Student: How does a small protein grip a mostly helical surface where greasy side chains lie among charged ones? It has to cover the first kind without stranding the second. Our target is a MerR-type transcription regulator, a DNA-binding domain-containing protein from Chloroflexota, and our binder has 64 residues.

Target sequence: MIPENPSPKKYWYGTYEGYELRCQRRLQKDLGVDQAAAETILRLRNQVVELQSHIRQLEAELTAQVESQQLRLAHYREVYYEATWIELEIQE

Starting binder: MEELKIITEMLIRFVEYLLRGDSKKAIRAAEEAIRELEKNPDSEDIKKILKDLKKLLRILKKKQ

Folding the sequences together gives this model.
Amino acid sequence: MIPENPSPKKYWYGTYEGYELRCQRRLQKDLGVDQAAAETILRLRNQVVELQSHIRQLEAELTAQVESQQLRLAHYREVYYEATWIELEIQE
Amino acid sequence: MEELKIITEMLIRFVEYLLRGDSKKAIRAAEEAIRELEKNPDSEDIKKILKDLKKLLRILKKKQ
């Protein structure tokens, strides 16, 4: 039986296949779990990385909104200070 | 978004303990994460994570 040349699309690191296999073997050795459990652990790690990326993206969007509001508040303060400064002109 | 950050940190600690081979700390982190995830299992992604966590916790406890 000739195995098909499987290049599974789930290997997004075509050049890192050895890295995942080394991680799976280390997990099996260190934790005493089988290959299926090691695969589950690495799948969970990928899901956690995706969650972390989404959180960072949401935080960046929130920071941009806060900075935009602070720029608008600073503009209002400039207008207010200019009006107040004009009224405080000293008569000489 | 605060709950999602807490759950993600718990999951990060769980995975880190597993990668270090510290099954005792991994078990504790998984139990904490499961408690948080069960409060609001609204999305299919969270349900998948919860299912995988419970499976891994069972396996890890057998090795204790």
């Amino acid at each position: 039986m000739i195995p098909e040349n499987p290049s599974p699309k789930k290997y997004w690191y075509g050049t890192y296949e050895g890295y995942e296999l080394r991680c799976q073997r280390r997990l099996q050795k260190d934790l005493g779990v089988d290959q299926a459990a090691a695969e589950t652990i690495l799948r969970l790690r990928n899901q956690v990385v995706e969650l972390q990326s989404h959180i960072r993206q949401l935080e960046a969007e929130l920071t941009a909104q806060v900075e935009s509001q602070q720029l608008r508040l600073a503009h209002y303060r400039e207008v207010y200070y200019e009006a107040t400064w004009i009224e405080l002109e000293i008569q000489e | 978004m605060e709950e999602l950050k807490i759950i993600t940190e718990m999951l990060i600690r769980f995975v880190e303990y597993l990668l270090r081979g510290d099954s005792k700390k991994a078990i504790r982190a998984a139990e904490e994460a499961i408690r948080e995830l069960e409060k609001n299992p609204d999305s299919e992604d969270i349900k998948k994570i919860l299912k995988d966590l419970k499976k891994l916790l069972r396996i890890l406890k057998k090795k204790q």

Tutor: The binder meets it mainly with its first and third helices. All the structures and outcomes we discuss are computed predictions about that interface, not measurements. Each candidate makes swaps in the binder and is compared with the parent, the best design so far.

Student: I claim that p.Leu4Glu with p.Leu56Met binds better than the parent. Agree or disagree?

Tutor: Disagree; it is predicted to bind far worse. In the parent, Leu4 touches target Ile55, and Leu56 rests against target Ala37, Thr40 and Ile41. The candidate has no reliable placement. A charge beside isoleucine or the loss of leucine's branched shape could be responsible.

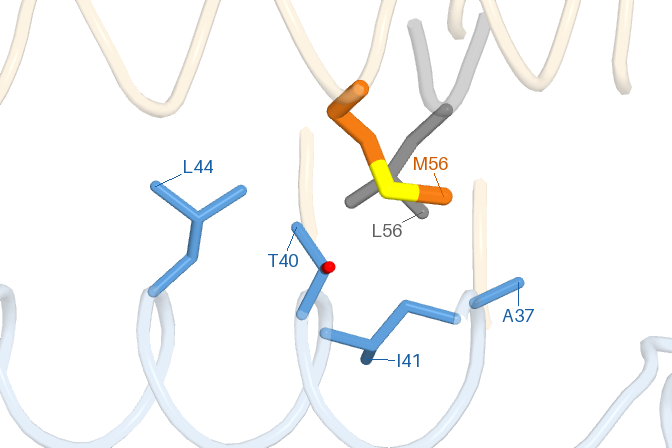
The p.Leu56Met swap near target Ala37, Thr40, Ile41 and Leu44, with the old side chain gray, the new one orange and target residues blue. Each close-up shows one of several predicted models, with close polar atoms joined by dashes; the description keeps to bonds found in a majority of the models.

Student: Is binding impaired by p.Met1Leu with p.Ile59Val?

Tutor: Yes, the prediction has it impaired. Met1 reaches target Leu58 and Glu59, but leucine reaches only Leu58. Val59 still meets target Val33, while binder Leu19 loses target Leu27. Shorter side chains may loosen the fit.

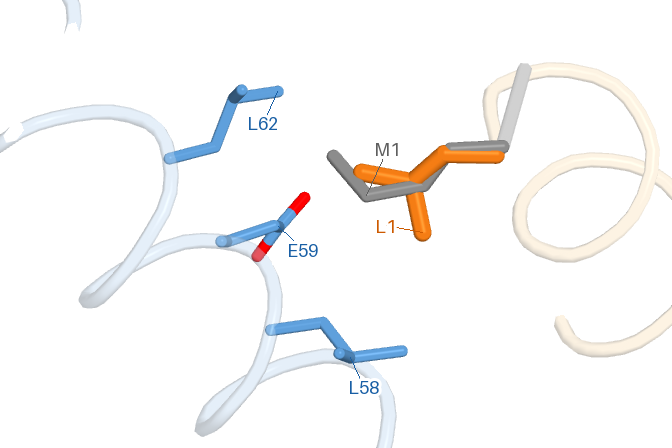
The p.Met1Leu swap beside target Leu58, Glu59 and Leu62.

Student: p.Ile12Val with p.Leu18Lys: keep or toss?

Tutor: Toss; predicted binding worsens greatly. The parent's Ile12 touches target Val48, and Leu18 lies against target Leu31 and Ile41. No dependable pose emerges for the candidate. I suspect the charge among greasy neighbors, though neither swap is tested alone.

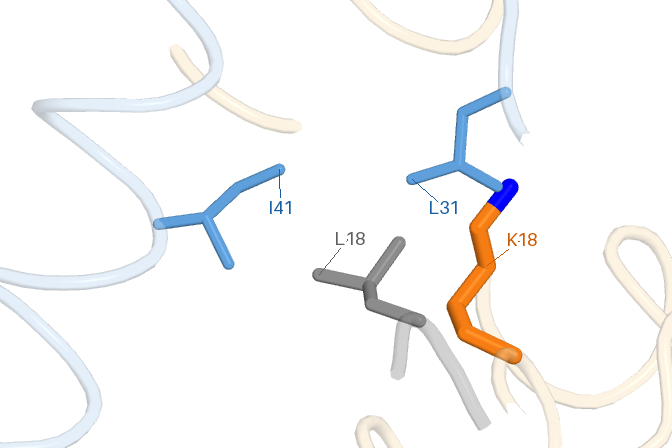
The p.Leu18Lys swap, laid onto the parent's pose, near target Leu31 and Ile41.

Student: How would binding shift with p.Met1Phe and p.Ile49Trp?

Tutor: It is expected to weaken. Phe1 keeps methionine's contacts and adds target Leu62. Trp49 trades target Leu44 for Leu51 and a hydrogen bond to Gln47. Meanwhile, binder Asp52 loses its salt bridge to target Arg43, which may outweigh the gains.

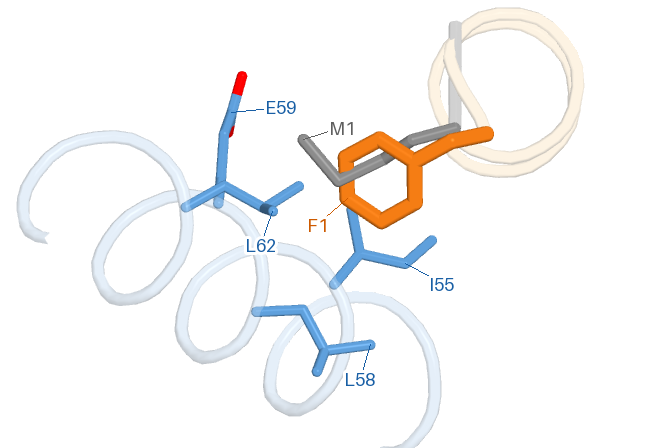
The p.Met1Phe swap among target Ile55, Leu58, Glu59 and Leu62.

Student: I claim that p.Leu19Met with p.Lys55Tyr beats the parent. Agree?

Tutor: Agree, it is predicted to bind better, and it becomes the parent. Met19 keeps leucine's contact with target Leu27 and extends to Leu42. Lys55 has no lasting partner, whereas Tyr55 lies against target Ala37 and Thr40. A flexible nonpolar chain and a broad ring both plausibly cover more surface, so I can't divide the credit.

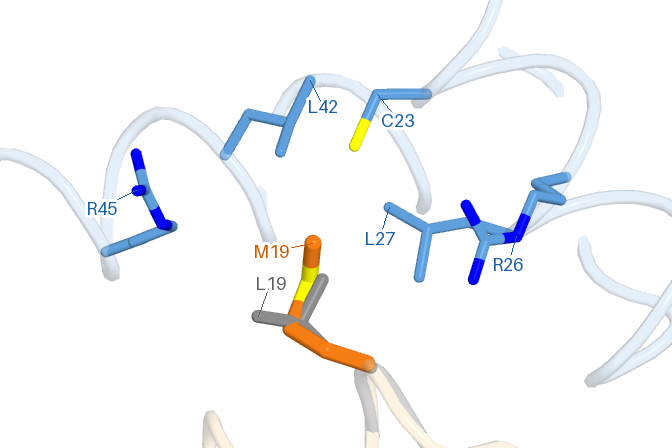
The p.Leu19Met swap near target Cys23, Arg26, Leu27, Leu42 and Arg45.

Student: Do p.Lys5Leu and p.Leu18Tyr impair binding?

Tutor: Yes, severely, in the model. Leu5 retains target Ile55 but cannot form lysine's salt bridge to target Glu59. Tyr18 keeps target Ile41 and exchanges Leu31 for Leu27 and Val33. Binder Met19 loses target Leu42, and binder Ile59 loses target Val33, so the ring may be crowding its neighbors.

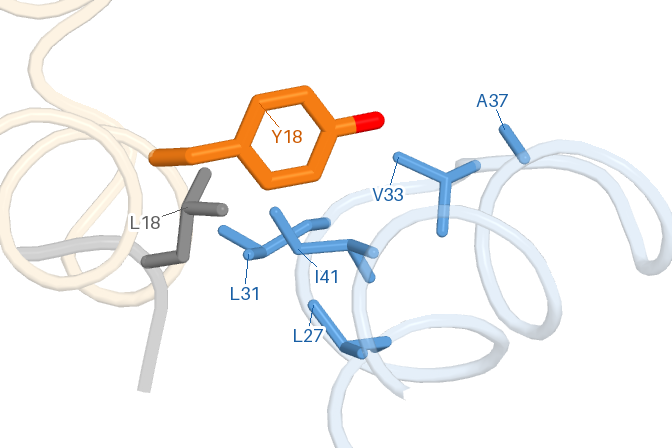
The p.Leu18Tyr swap among target Leu27, Leu31, Val33, Ala37 and Ile41.

Student: Keep or toss p.Gly21Ser with p.Lys63Gln?

Tutor: Either; predicted binding is about the same, so the parent stays. Gly21 only grazes target Asp30 and Leu31, while serine settles against Asp30. Lys63 leans on target Gly32, and glutamine hydrogen-bonds to the backbone there and at Leu31. Losses elsewhere, including binder Met19's contact with target Leu42, may offset that.

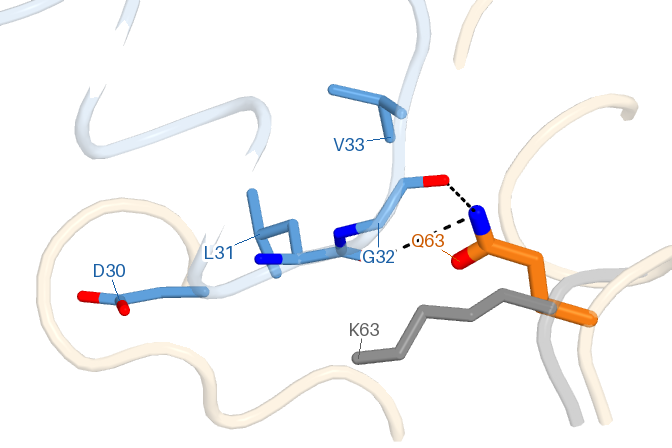
The p.Lys63Gln swap beside target Asp30, Leu31, Gly32 and Val33.

Student: What would p.Leu4Phe with p.Met19Ala do to binding?

Tutor: It would likely weaken. In this parent, Leu4 touches target Leu51 and Ile55, but phenylalanine keeps only Ile55. Ala19 gives up target Leu27 and Leu42 and merely brushes Arg26 and Asp30. A methyl group seems too short to reach that greasy patch.

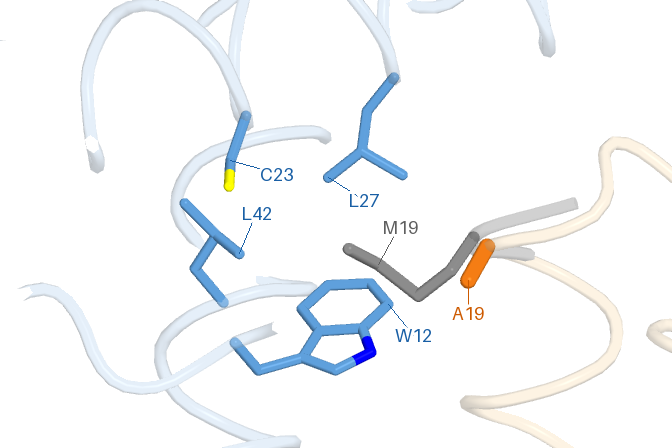
The p.Met19Ala swap near target Trp12, Cys23, Leu27 and Leu42.

Student: My claim is that p.Val15Asp with p.Leu18Gln binds better. Do you agree?

Tutor: No, it is predicted to bind worse. Val15 touches target Leu44 and Arg45; aspartate forms a salt bridge with Arg45 but leaves Leu44. Gln18 keeps target Ile41 and loses Leu31. The new charge pair apparently doesn't repay the lost nonpolar contact.

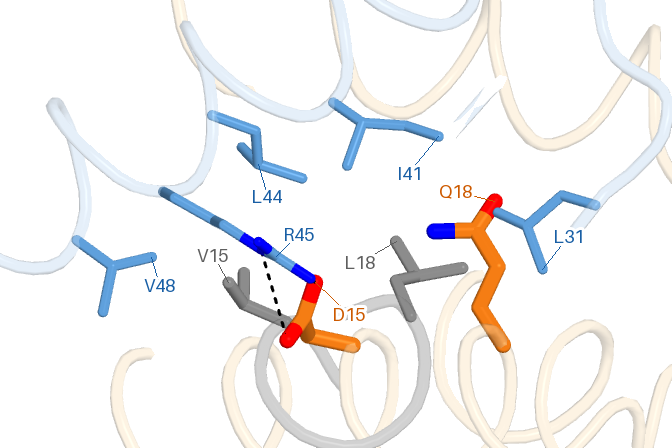
The p.Val15Asp and p.Leu18Gln swaps near target Leu31, Ile41, Leu44, Arg45 and Val48.

Student: Is binding impaired by p.Lys5Leu with p.Asp52Glu?

Tutor: Yes, by the prediction. Glu52 preserves aspartate's contact with target Thr40 and its salt bridge to Arg43. Leu5 again forfeits the bridge to target Glu59, a plausible cost, although binder Thr8 also loses target Gln52 and binder Ile49 loses target Leu44.

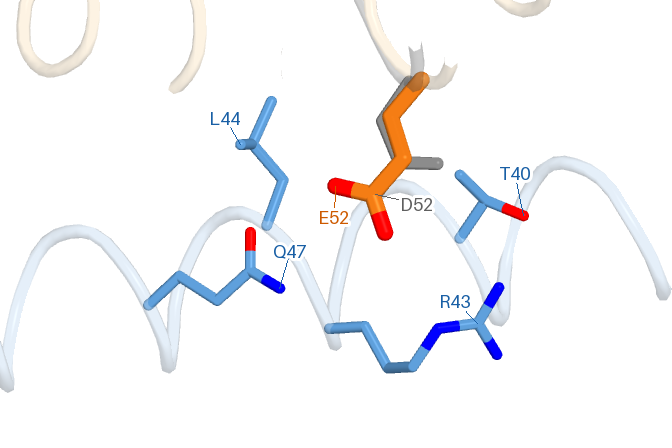
The p.Asp52Glu swap near target Thr40, Arg43, Leu44 and Gln47.

Student: p.Gly21Leu with p.Ile49Trp: keep or toss?

Tutor: Either; modelled binding is essentially unaffected, and the parent stands. Leu21 makes real contact with target Asp30 and Leu31, which glycine only skims. Trp49 again exchanges target Leu44 for Gln47 and Leu51, this time sparing the bridge to Arg43. Tryptophan can evidently be tolerated here, but added contacts don't guarantee a gain.

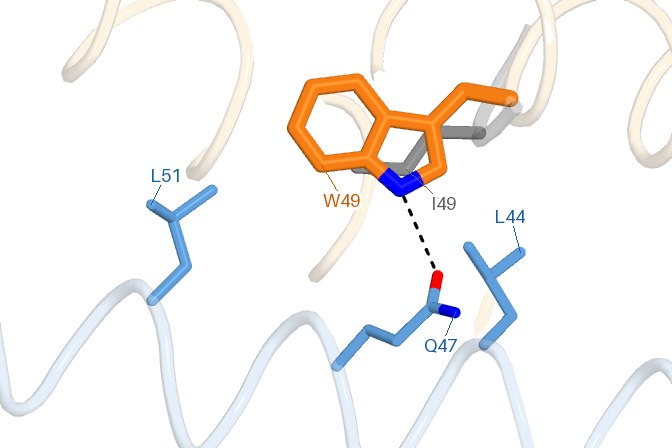
The p.Ile49Trp swap beside target Leu44, Gln47 and Leu51.

Student: How would binding shift with p.Ile12Ala and p.Lys63Asn?

Tutor: It would probably strengthen, making this the new parent. Ala12 retreats from isoleucine's contact with target Val48, only grazing it and Gln52. Where lysine leans on target Gly32, Asn63 hydrogen-bonds to the backbone of Leu31 and Gly32. An amide suits exposed loop backbone, but glutamine bonds similarly without a net gain. The shorter amide or the smaller residue at 12 may matter; the contacts don't settle it.

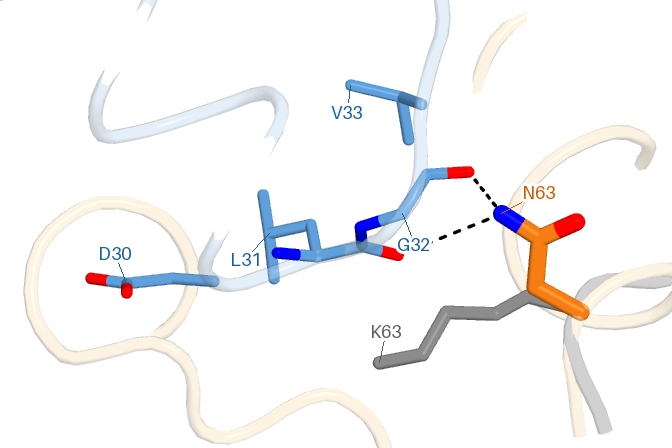
The p.Lys63Asn swap beside target Asp30, Leu31, Gly32 and Val33.

Student: I claim that p.Ile59Leu with p.Leu60Ala is the better binder. Agree or disagree?

Tutor: Disagree; it is predicted to be far worse. Ile59 sits against target Val33, whereas leucine scarcely reaches Ala37. Ala60 loses leucine's light touch on target Leu31 and Val33. Binder Leu18, Met19 and Leu56 shed contacts too, suggesting that shape here supports the surrounding fit.

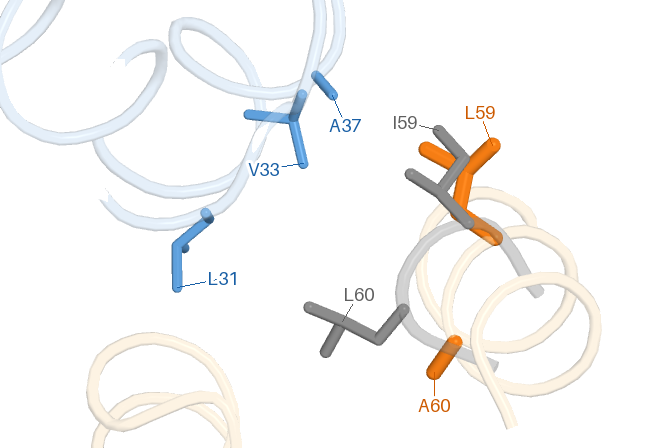
The p.Ile59Leu and p.Leu60Ala swaps near target Leu31, Val33 and Ala37.

Student: Do p.Asp52Asn and p.Leu56Lys impair binding?

Tutor: Yes, the predicted damage is large, and no trustworthy pose remains. Asparagine lacks the charge that pairs Asp52 with target Arg43. Lysine brings a charge to where Leu56 covers target Ala37, Thr40 and Ile41. Either could be costly.

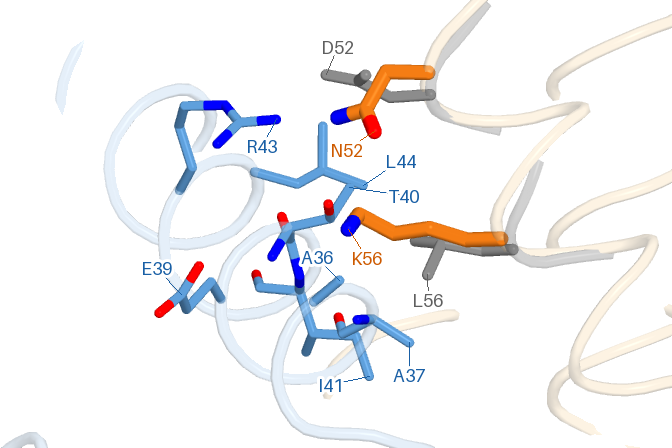
The p.Leu56Lys and p.Asp52Asn swaps, laid onto the parent's pose, near target Ala37, Thr40, Ile41 and Arg43.

Student: Keep or toss p.Met1Phe with p.Leu11Trp?

Tutor: Toss; computed binding worsens sharply. Phe1 adds target Ile55 to methionine's Leu58 and Glu59. Leu11 hardly reaches target Val48 and Leu51, while tryptophan presses against both, plus Leu44 and Gln47. These richer contacts don't explain the drop.

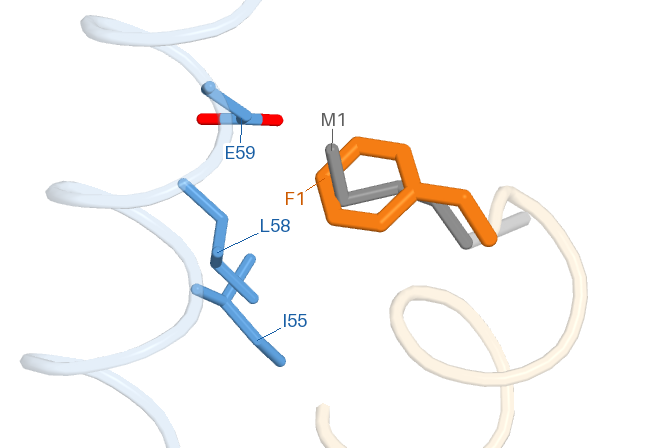
The p.Met1Phe swap beside target Ile55, Leu58 and Glu59.

Student: Where would p.Leu18Ala with p.Leu50His move binding?

Tutor: It would probably not shift, so the parent stays. Ala18 keeps target Ile41 and loses Leu31, and neither residue at 50 steadily meets the target. Binder Met19 gains target Cys23, and binder Ile49 and Leu53 gain target Leu44, perhaps compensating.

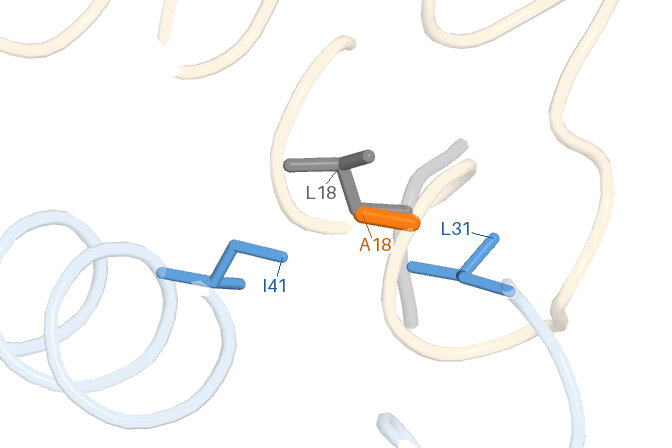
The p.Leu18Ala swap near target Leu31 and Ile41.

Student: I claim that p.Met1His with p.Tyr55Phe improves on the parent. Agree?

Tutor: Disagree; it is predicted to bind worse. His1 retains target Leu58 and Glu59, and Phe55 keeps target Ala37 and Thr40 while adding Ala36. Histidine's polarity or the missing tyrosine hydroxyl might matter, but the contacts show no clear cause.

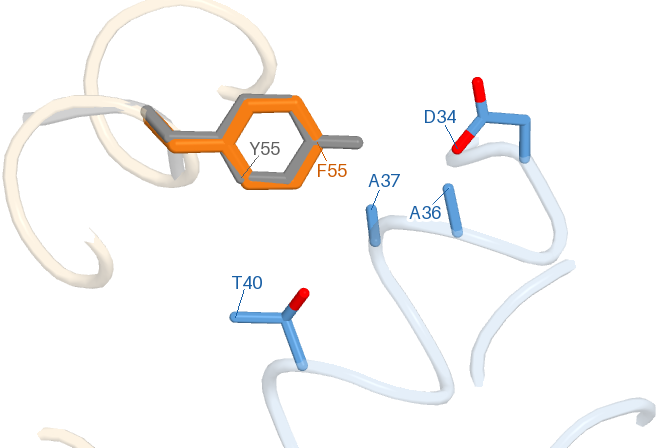
The p.Tyr55Phe swap near target Asp34, Ala36, Ala37 and Thr40.

Student: Is binding impaired by p.Leu4Gln with p.Phe14Tyr?

Tutor: No, it is predicted to be preserved, and neither swap carries forward. Gln4 reduces leucine's contact with target Ile55 to a graze, while Tyr14 meets target Leu44 as phenylalanine does. Position 4 seems to tolerate neutral polarity.

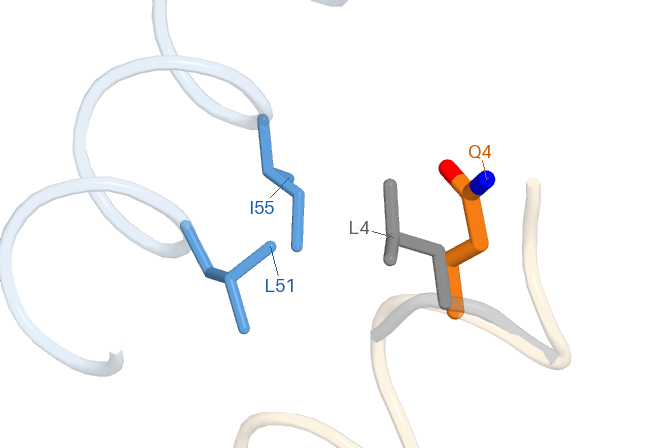
The p.Leu4Gln swap near target Leu51 and Ile55.

Student: p.Leu18Ala with p.Lys48Ala: keep or toss?

Tutor: Either; predicted binding is about equal, leaving the parent in place. Position 48 has no stable target contact before or after. Ala18 again keeps only target Ile41, while binder Met19 gains target Cys23 and binder Leu53 gains target Leu44. So the earlier losses involving position 18 probably reflect polarity, bulk or the partner swaps more than a need for leucine.

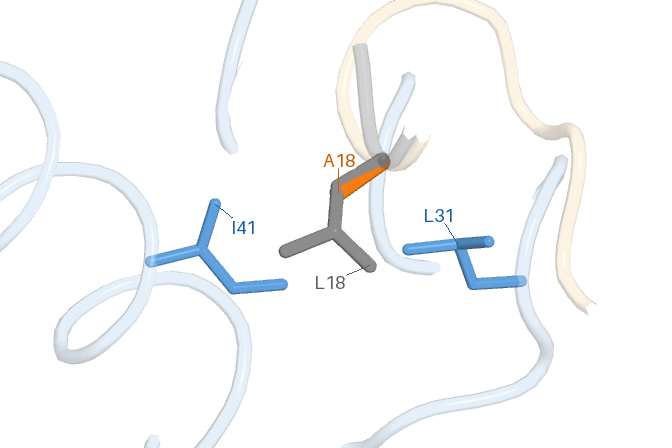
The p.Leu18Ala swap beside target Leu31 and Ile41.

Student: Which design is best overall?

Tutor: The one carrying p.Ile12Ala, p.Leu19Met, p.Lys55Tyr and p.Lys63Asn. It is predicted to bind far better than the start, with a confidently modelled interface.

Final binder: MEELKIITEMLARFVEYLMRGDSKKAIRAAEEAIRELEKNPDSEDIKKILKDLKYLLRILKKNQ

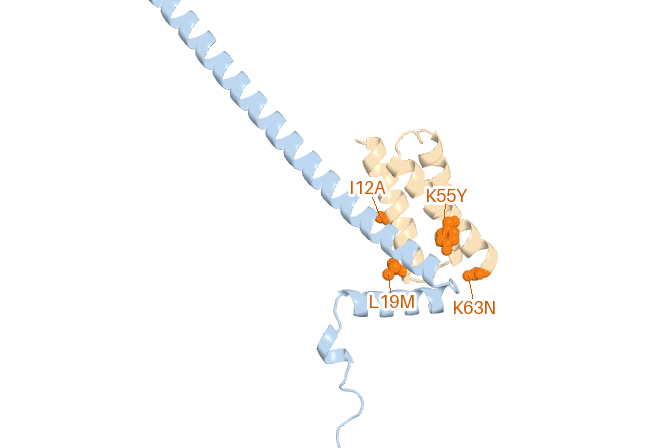
The whole final complex, with the target pale blue, the binder pale orange and side chains that differ from the start as orange spheres.

Student: So what does this target want from a binder?

Tutor: The predictions favor well-fitted nonpolar contact with a few polar anchors, though paired swaps leave individual credit uncertain. On the binder's first helix, they favor Phe14 or tyrosine against target Leu44, Val15 against target Leu44 and Arg45, leucine or alanine at 18 against target Ile41, and a long, flexible Met19 reaching target Leu27 and Leu42. Position 12 can be small. Near the binder's start, Met1 covers target Leu58, while Leu4 and Thr8 meet target Ile55.

On the third helix, they favor Tyr55 and Leu56 over target Ala37 and Thr40, with Leu56 also reaching Ile41, and branched Ile59 against target Val33. The polar anchors are binder Lys5 to target Glu59, binder Asp52 to target Arg43, and binder Asn63 to the backbone of target Leu31 and Gly32.

The predictions disfavor candidates that put charges at binder positions 4, 15, 18 or 56, crowd 11 or 18 with large rings, replace Met1, trim 19, reshape 59 or remove either salt bridge. Extra contact alone is no assurance of better predicted binding.